The binder covers a broad face of a bacterial mRNA interferase, a surface of strands, loops and helices where nonpolar patches lie between charged side chains. All structures and binding outcomes described here are computed predictions, and none comes from an experiment.

Target sequence: MHKEARRGDIWYVDWSPGRGSEQTGLRPAVIIQTDAANCNPRYPNTIVLTISTKGKAVPFHVPVNPSGGNGLQEKSFVKCEQILTISKERLIRRAGCLDDEQMEVVAAAIRRVLET

Starting binder sequence: GMSPAQQRRFRRAFRRWKRIRRELAKDDEDGDDFEEMEEAAGQSEEKQYEALMFAFMMANGEDYEELFLSS

This is the structural model for those sequences.
């Protein structure tokens, strides 16, 4: 049974070249892809934004405080310019999710990146 | 399909996105890590196009499901 990821989820992602290397490269990311694609087994990829503990005072970096709901361990930033298509197989462990309010902030930050 | 006007807006958004990425990477220690993550994930030009087209359509409130579904 494959894990199903959903829009708004935060997952630890394996960024190692290939697969299954010694895991020092697990990093969180938030899923922004629509669930029509996420839940479709014929579509092998999803789309994410990276999360890190380093951020700048710019609208593209959305601050997120750790909570029981999101599974983050320290204050982090969703980097809305760091948009990637990744294989669903790289999603290792679900940490939690952003709430709807934070996802709206993320969507607005993406609009600022694209100037739309 | 996108109209010619939408195609021009998408190309502008694509260039803006690349510029912002480059500017933010200059002083961001995670910037070097992002390029490594891109390479490790096999982020081809096609995958970059897919990700940005999705973000562009989402930002404009357009129906983007059909762009990602096989038929």
């Amino acid at each position: 049974m494959h894990k199903e990821a959903r829009r708004g989820d935060i997952w630890y992602v394996d960024w190692s070249p290939g697969r299954g290397s010694e895991q020092t490269g697990l990093r969180p990311a938030v899923i922004i892809q629509t669930d029509a694609a996420n839940c479709n087994p014929r579509y092998p990829n999803t789309i994410v934004l990276t999360i890190s503990t380093k951020g700048k005072a710019v609208p593209f970096h959305v601050p997120v405080n750790p909570s029981g709901g999101n599974g983050l361990q320290e204050k982090s930033f969703v980097k809305c310019e760091q948009i990637l298509t990744i294989s669903k197989e790289r999603l290792i462990r679900r940490a939690g999710c952003l709430d709807d309010e934070q996802m709206e902030v993320v969507a607005a930050a993406i609009r600022r990146v694209l100037e739309t | 399909g996108m109209s010619p006007a939408q195609q021009r807006r998408f190309r502008r958004a694509f260039r803006r996105w690349k510029r912002i990425r480059r500017e933010l990477a200059k002083d961001d220690e995670d910037g070097d890590d992002f390029e490594e993550m891109e390479e490790a994930a096999g982020q081809s030009e096609e995958k970059q196009y897919e990700a940005l087209m999705f973000a562009f359509m989402m930002a404009n409130g357009e129906d983007y499901e059909e762009l990602f579904l096989s038929s």

In the starting design, helix 1 of the binder lies against target Phe60, Glu81, Val113 and Leu114, and the acidic loop after it pairs with target Arg27, Lys54 and Lys79. Helix 2 covers target Trp15, Thr50 and Leu84, helix 3 crosses target Ile47, Ile83 and Thr85, and helix 4 reaches target Ala36 and Tyr43. All mutations are in the binder, and each variant is built on, and compared with, the best design so far.

With L24M and N60E, computed binding goes up. In helix 1, Leu24 touches target Glu81 and makes a backbone hydrogen bond to target Lys56. The longer, more flexible methionine gives up that bond but lies against target Lys56, Phe60 and Glu81. Binder Glu60 has no lasting contact, so the wider nonpolar coverage is the likelier cause, though the mutations are not tested separately. Both are carried forward.

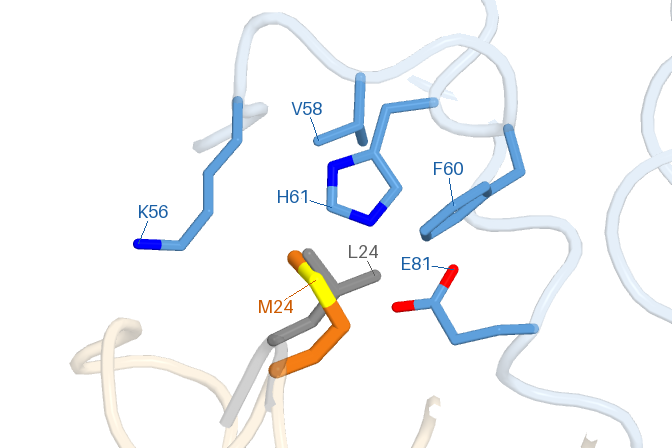
L24M near target Lys56, Phe60 and Glu81, with the old side chain gray, the new one orange and target residues blue. The close-ups each come from a single predicted structure, whose polar contacts are dashed; the text goes by what most predictions agree on, which may be fewer bonds.

R12E with L67V leaves predicted binding about the same. Position 12 in helix 1 stays clear of the target with either charge. In helix 4, valine only grazes target Tyr43, to which Leu67 makes a backbone hydrogen bond. Neither mutation is kept.

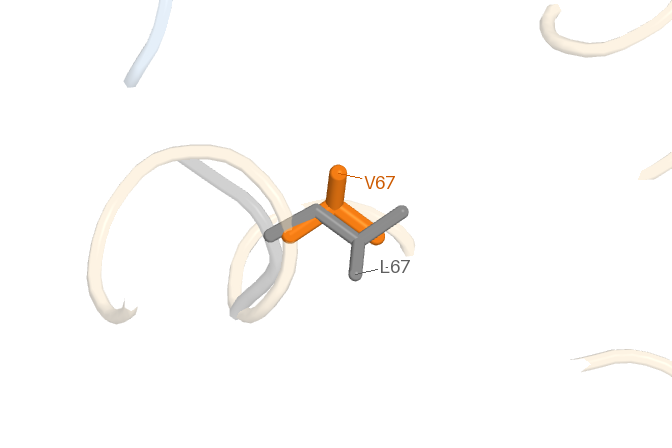
L67V, with no target residue near enough to be drawn.

The variant F54Y, E65S, L69E ranks level with the best design so far. In helix 3, Phe54 touches target Ile32, Gln33, Thr34 and Ile47, whereas tyrosine retains only Ile47. Ser65 loses the glutamate's hydrogen bond to target Thr34, and Glu69 is off the interface. New contacts from binder Ala51 and Leu52 may compensate. The variant is set aside.

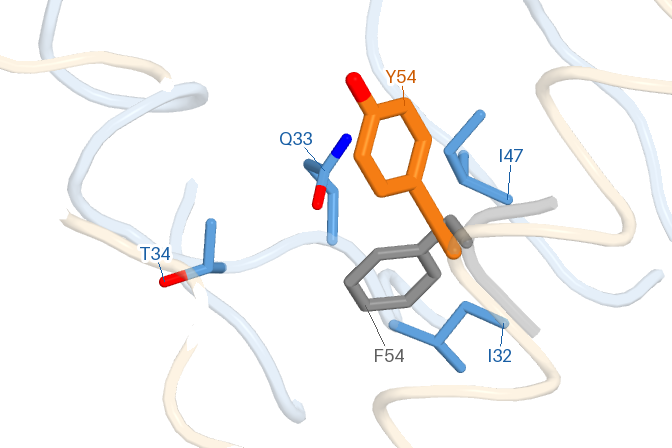
F54Y beside target Ile32, Gln33, Thr34 and Ile47.

F34Q and A51L together are expected to hurt binding. Phe34 in helix 2 covers target Thr50, Gln82 and Leu84, while glutamine hydrogen-bonds to Gln82 and leaves the other two. In helix 3, Leu51 reaches target Ile83, but the backbone hydrogen bonds from binder positions 47 and 51 to target Thr85 disappear. Either lost aromatic coverage or crowding by the leucine could be responsible, and both mutations are dropped.

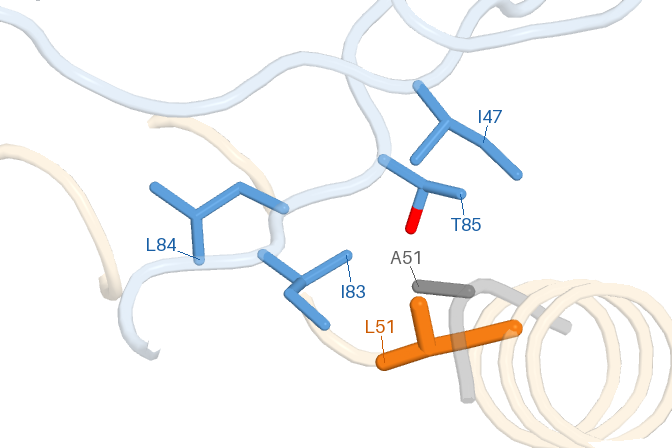
A51L among target Ile47, Ile83, Leu84 and Thr85.

For D27Y with L52T, computed binding holds steady. Asp27, at the end of helix 1, contacts target Lys56 and hydrogen-bonds to it through the backbone, while tyrosine only brushes it. Position 52 is marginal to the interface as either leucine or threonine. Binder Trp17 loses contacts as helix 3 gains others, and neither mutation is retained.

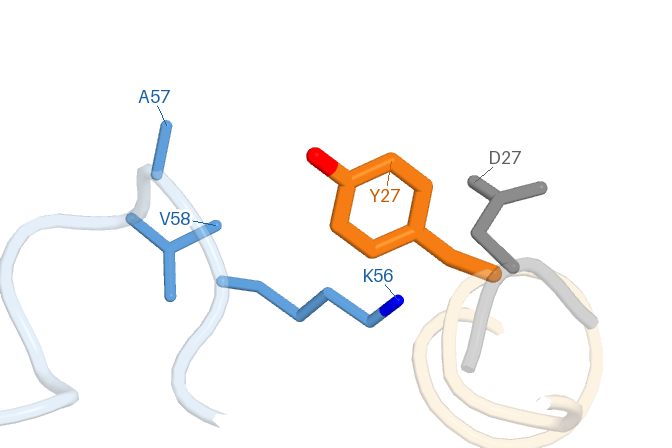
D27Y next to target Lys56, Ala57 and Val58.

The pair A13D and M58H is predicted to bind far more weakly and is discarded. Ala13 in helix 1 sits against target Leu114. Aspartate largely loses that contact, and nearby binder Arg16 loses its hydrogen bonds to the backbone of target Arg112 and Val113. In helix 3, His58 trades the methionine's contact with target Ile110 for Thr34. A charge beside a leucine plausibly dislodges helix 1, although the histidine may share the blame.

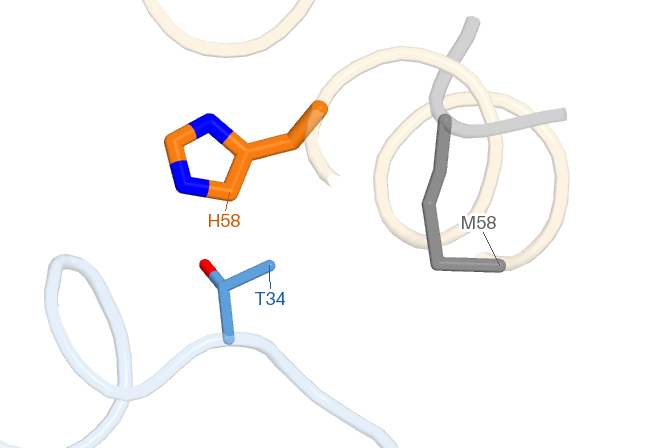
M58H near target Thr34, with the old binder laid onto the new pose.

Combining F54I, M58Q and L69A makes no clear difference to predicted binding. Ile54 keeps only target Ile47 from the phenylalanine's patch. Gln58 leaves target Ile110 and hydrogen-bonds to target Arg7 and the backbone of Ile32, so polar contacts may be replacing nonpolar ones. Ala69 lies away from the target. None is adopted.

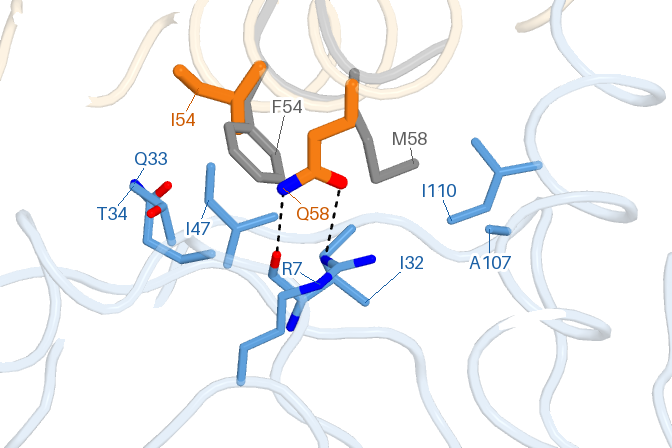
F54I and M58Q with target Arg7, Ile32, Gln33, Thr34, Ile47 and Ile110.

K47A, E50L and L67A send computed binding down. Lys47 in helix 3 rests on target Thr85 and makes a backbone hydrogen bond to it, whereas alanine hardly reaches it. Leu50 and Ala67 make no stable contact, and binder Glu65 and Phe68 slip off target Ala36. Loosening at both sites may add up to the loss. The mutations are not kept.

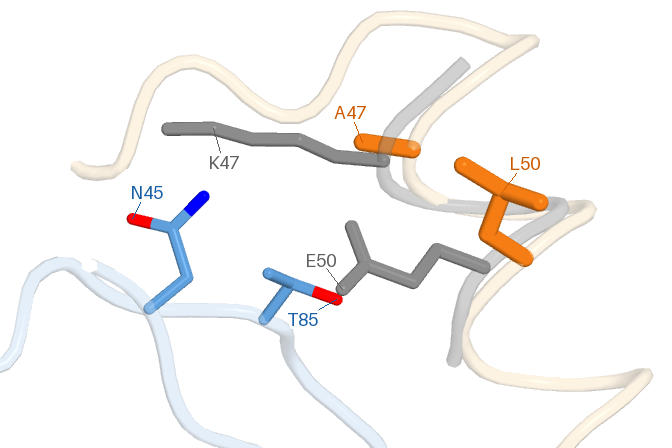
K47A and E50L near target Asn45 and Thr85.

With F34W, A41I and A55G, the predicted ranking is essentially unchanged. Trp34 shifts from target Thr50 and Leu84 toward Glu81, staying on Gln82. In helix 2, Ile41 adds target Arg90 to the alanine's contact with Trp15, but binder Ala40 loses its backbone hydrogen bond to that arginine. Gly55, like the alanine, only skims the target. The gains and losses may cancel, and the variant is left behind.

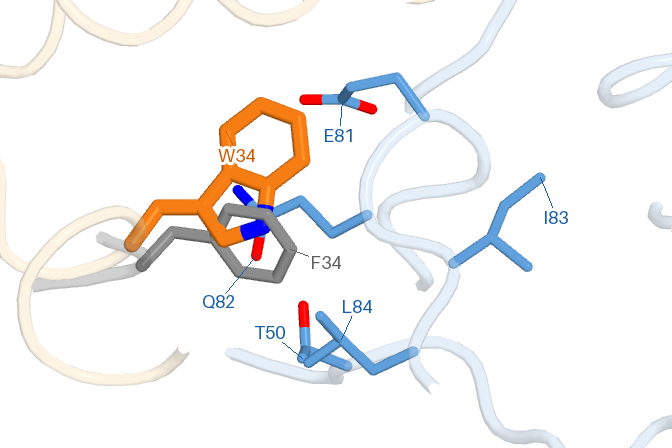
F34W with target Thr50, Glu81, Gln82, Ile83 and Leu84.

D27W, D33W and F34Y are expected neither to help nor to hurt. Trp27 extends from target Lys56 to Val58. In the loop, Trp33 replaces the aspartate's salt bridge to target Arg27 with contact against Gly25 and Arg27. Tyr34 leaves target Thr50 and Leu84 and hydrogen-bonds to Glu81. The added aromatic surface brings no net predicted gain and is not carried forward.

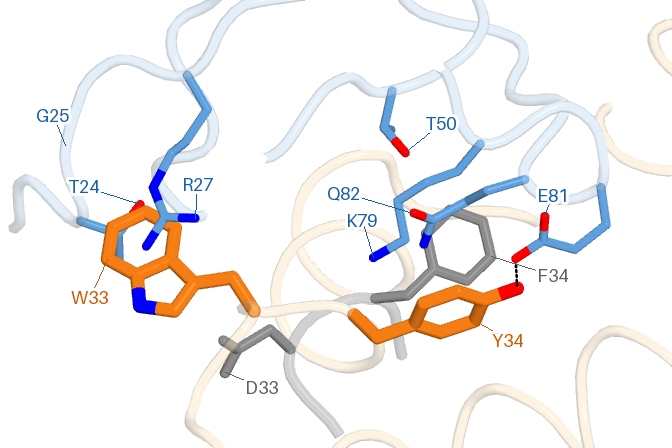
F34Y and D33W near target Gly25, Arg27, Thr50, Glu81 and Gln82.

The variant F54N, F68H, L69F is predicted to bind about as well as the best design so far. Asn54 touches only target Ile47. In helix 4, His68 loses the phenylalanine's hold on target Thr34, Ala36, Ala37 and Tyr43, and Phe69 just grazes Tyr43. These losses cost surprisingly little, suggesting that neither original ring is essential. No mutation is kept.

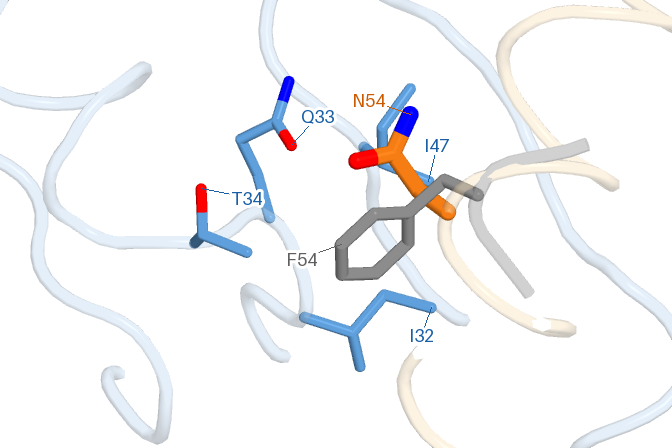
F54N beside target Ile32, Gln33, Thr34 and Ile47.

F34Y with A51V is predicted to diminish binding and is dropped. Tyr34 stays on target Gln82 and Leu84 but loses Thr50. Val51 meets target Ile47 and Ile83, while the backbone hydrogen bonds to target Thr85 vanish, as they do with A51L. Since F34Y is tolerated in another combination, the simplest inference is that a larger residue at position 51 disturbs the seating of helix 3.

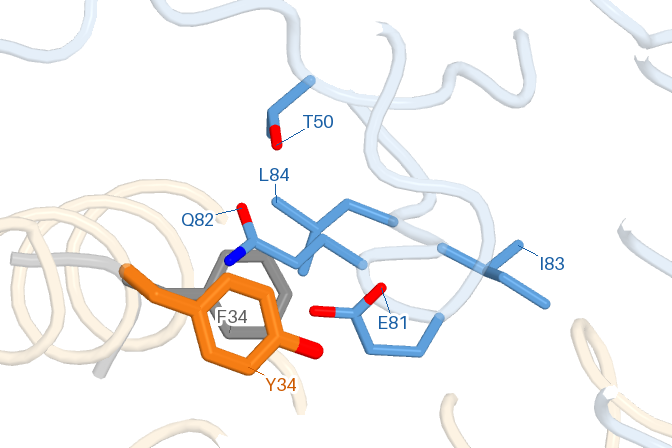
F34Y with target Thr50, Glu81, Gln82, Ile83 and Leu84.

A41T, K47V and A55V are predicted to boost binding. Where Ala41 touches only target Trp15, threonine also reaches Ile86 and Arg90. Val47 stays against target Thr85 without the lysine's backbone hydrogen bond, and Val55 in helix 3 closes on target Ile83, which alanine only skims. Small branched side chains appear to fill gaps here, though none can be credited alone. All three are carried forward.

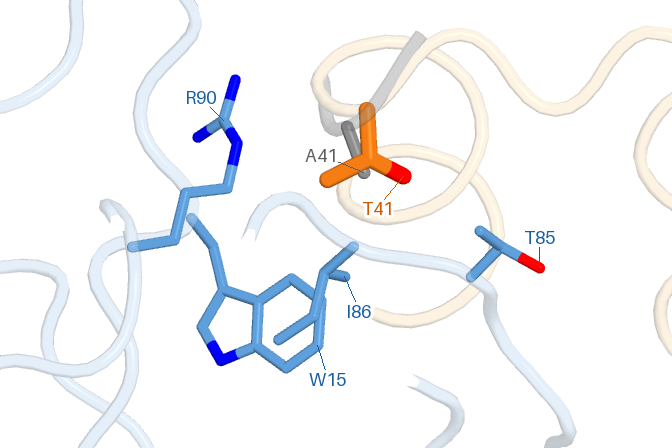
A41T among target Trp15, Thr85, Ile86 and Arg90.

Adding R21K, E62I and F68I gives a variant that ranks higher in predicted binding. Lys21 in helix 1 grazes target Glu81 as the arginine does, and loop position 62 remains off the target. Ile68 keeps target Ala37 and Tyr43 but gives up the phenylalanine's other contacts. Binder Leu52 and Phe56 settle onto target Leu114, but the mutated residues' own contacts do not explain the gain. This becomes the best design so far.

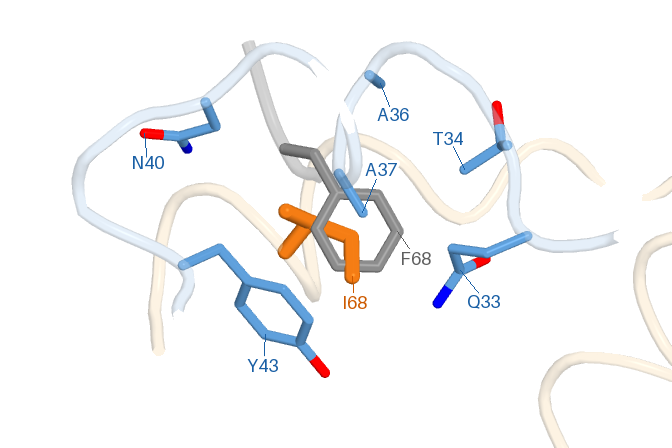
F68I near target Thr34, Ala36, Ala37, Asn40 and Tyr43.

With M37R and F54I, the design is predicted to bind more weakly. Met37 in helix 2 lies against target Trp15, Arg27 and Thr50. Arginine keeps only Trp15 and brings its positive charge close to Arg27. Ile54 still touches target Ile47, but binder Tyr64 loses its hydrogen bond to target Gln33. Charge repulsion and the lost contacts may both contribute, and neither mutation is kept.

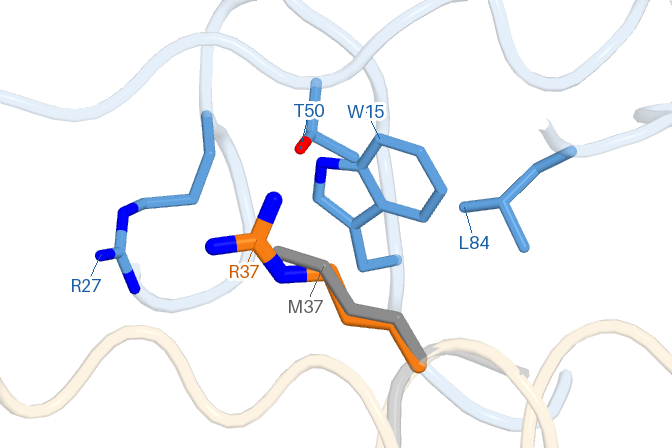
M37R with target Trp15, Arg27, Thr50 and Leu84.

M37R combined with M58Q and S71Q leaves computed binding about level. Arg37 again sits near target Arg27 but now retains Thr50 as well as Trp15. Gln58 trades contact with target Gln33 for hydrogen bonds to Arg7 and the Ile32 backbone, and the terminal Gln71 reaches target Tyr43. Any repulsion therefore seems small enough to be offset. The variant is not adopted.

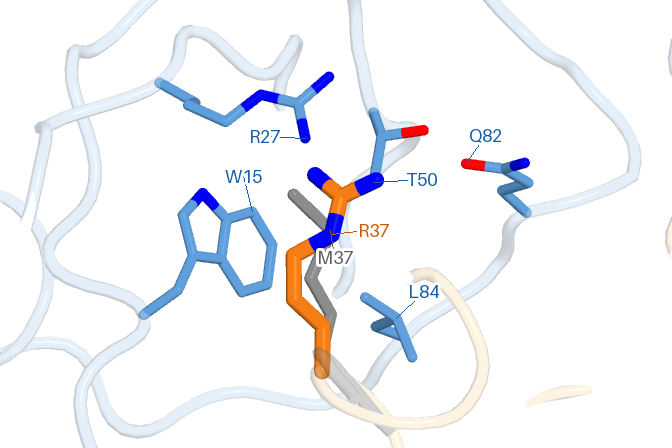
M37R with target Trp15, Arg27, Thr50, Gln82 and Leu84.

D33E and M58Q have little effect on predicted binding. The longer Glu33 forms a salt bridge with target Arg27, which Asp33 now hardly reaches, and Gln58 repeats its hydrogen bonds. The salt bridge to target Lys79 passes from binder Asp32 to Asp30. These polar contacts may gain little over contact with water, and the mutations are not retained.

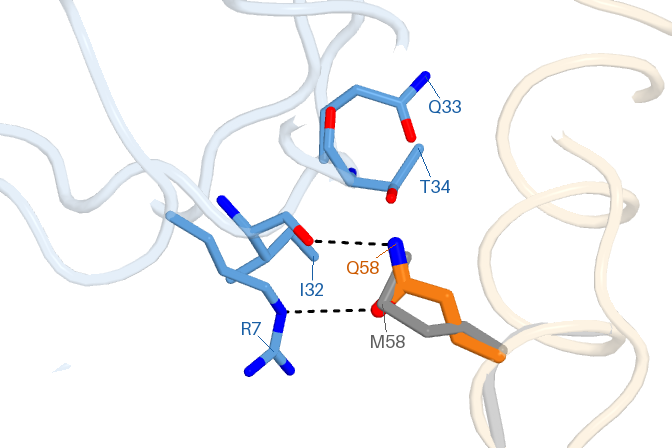
M58Q near target Arg7, Ile32, Gln33 and Thr34.

For M24L, E50K and I68L, computed binding is again much the same. Leu24 keeps target Glu81 but loses Lys56 and Phe60, Lys50 has no lasting contact, and Leu68 matches isoleucine on target Ala37 and Tyr43. Methionine at position 24 thus appears dispensable in this combination, which tempers its earlier credit. The variant is set aside.

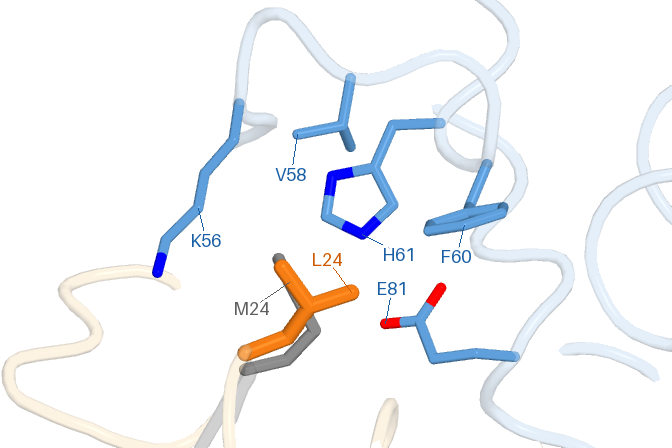
M24L near target Lys56, Val58, Phe60, His61 and Glu81.

The best design overall carries R21K, L24M, A41T, K47V, A55V, N60E, E62I and F68I. It is predicted to bind far more tightly than the starting design, and its interface is modelled with confidence.

Final binder sequence: GMSPAQQRRFRRAFRRWKRIKREMAKDDEDGDDFEEMEEATGQSEEVQYEALMFVFMMAEGIDYEELILSS

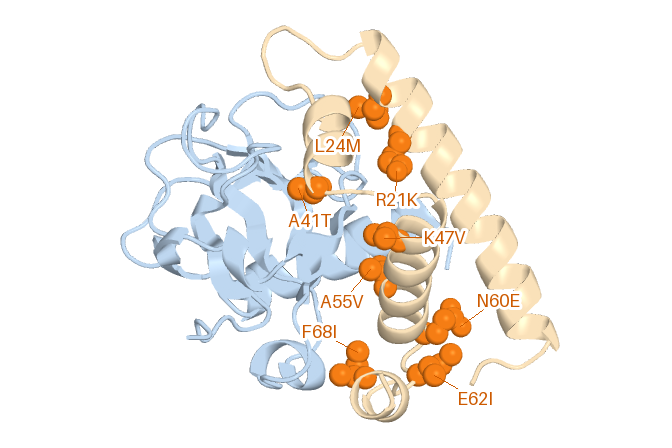
The final complex, with the target pale blue, the binder pale orange and side chains that differ from the start as orange spheres.

The predictions favor a binder whose helix 1 stays seated on the target's C-terminal end, with a small nonpolar residue at position 13 against target Leu114. Binder Arg16 bonds to the backbone of target Arg112 and Val113 and pairs with Glu115, while binder Trp17 and Ile20 cover target Glu81 and Val113. Those three binder residues are never mutated, so their importance is inferred from contacts alone. Methionine at position 24 extends the coverage to target Lys56 and Phe60.

Across the middle of the interface, the favored designs have an aromatic residue at position 34 over target Gln82 and Leu84, methionine at 37 on target Trp15, and compact branched residues at 41, 47 and 55 against target Ile86, Thr85 and Ile83, respectively. An aliphatic residue at 68 suffices for target Ala37 and Tyr43, and position 54 tolerates varied side chains. The predictions argue against aspartate at 13 with histidine at 58, against enlarging Ala51 and, less firmly, against alanine at 47 or a positive charge facing target Arg27. Variants that add large aromatics or polar bonds at the rim bring no predicted gain.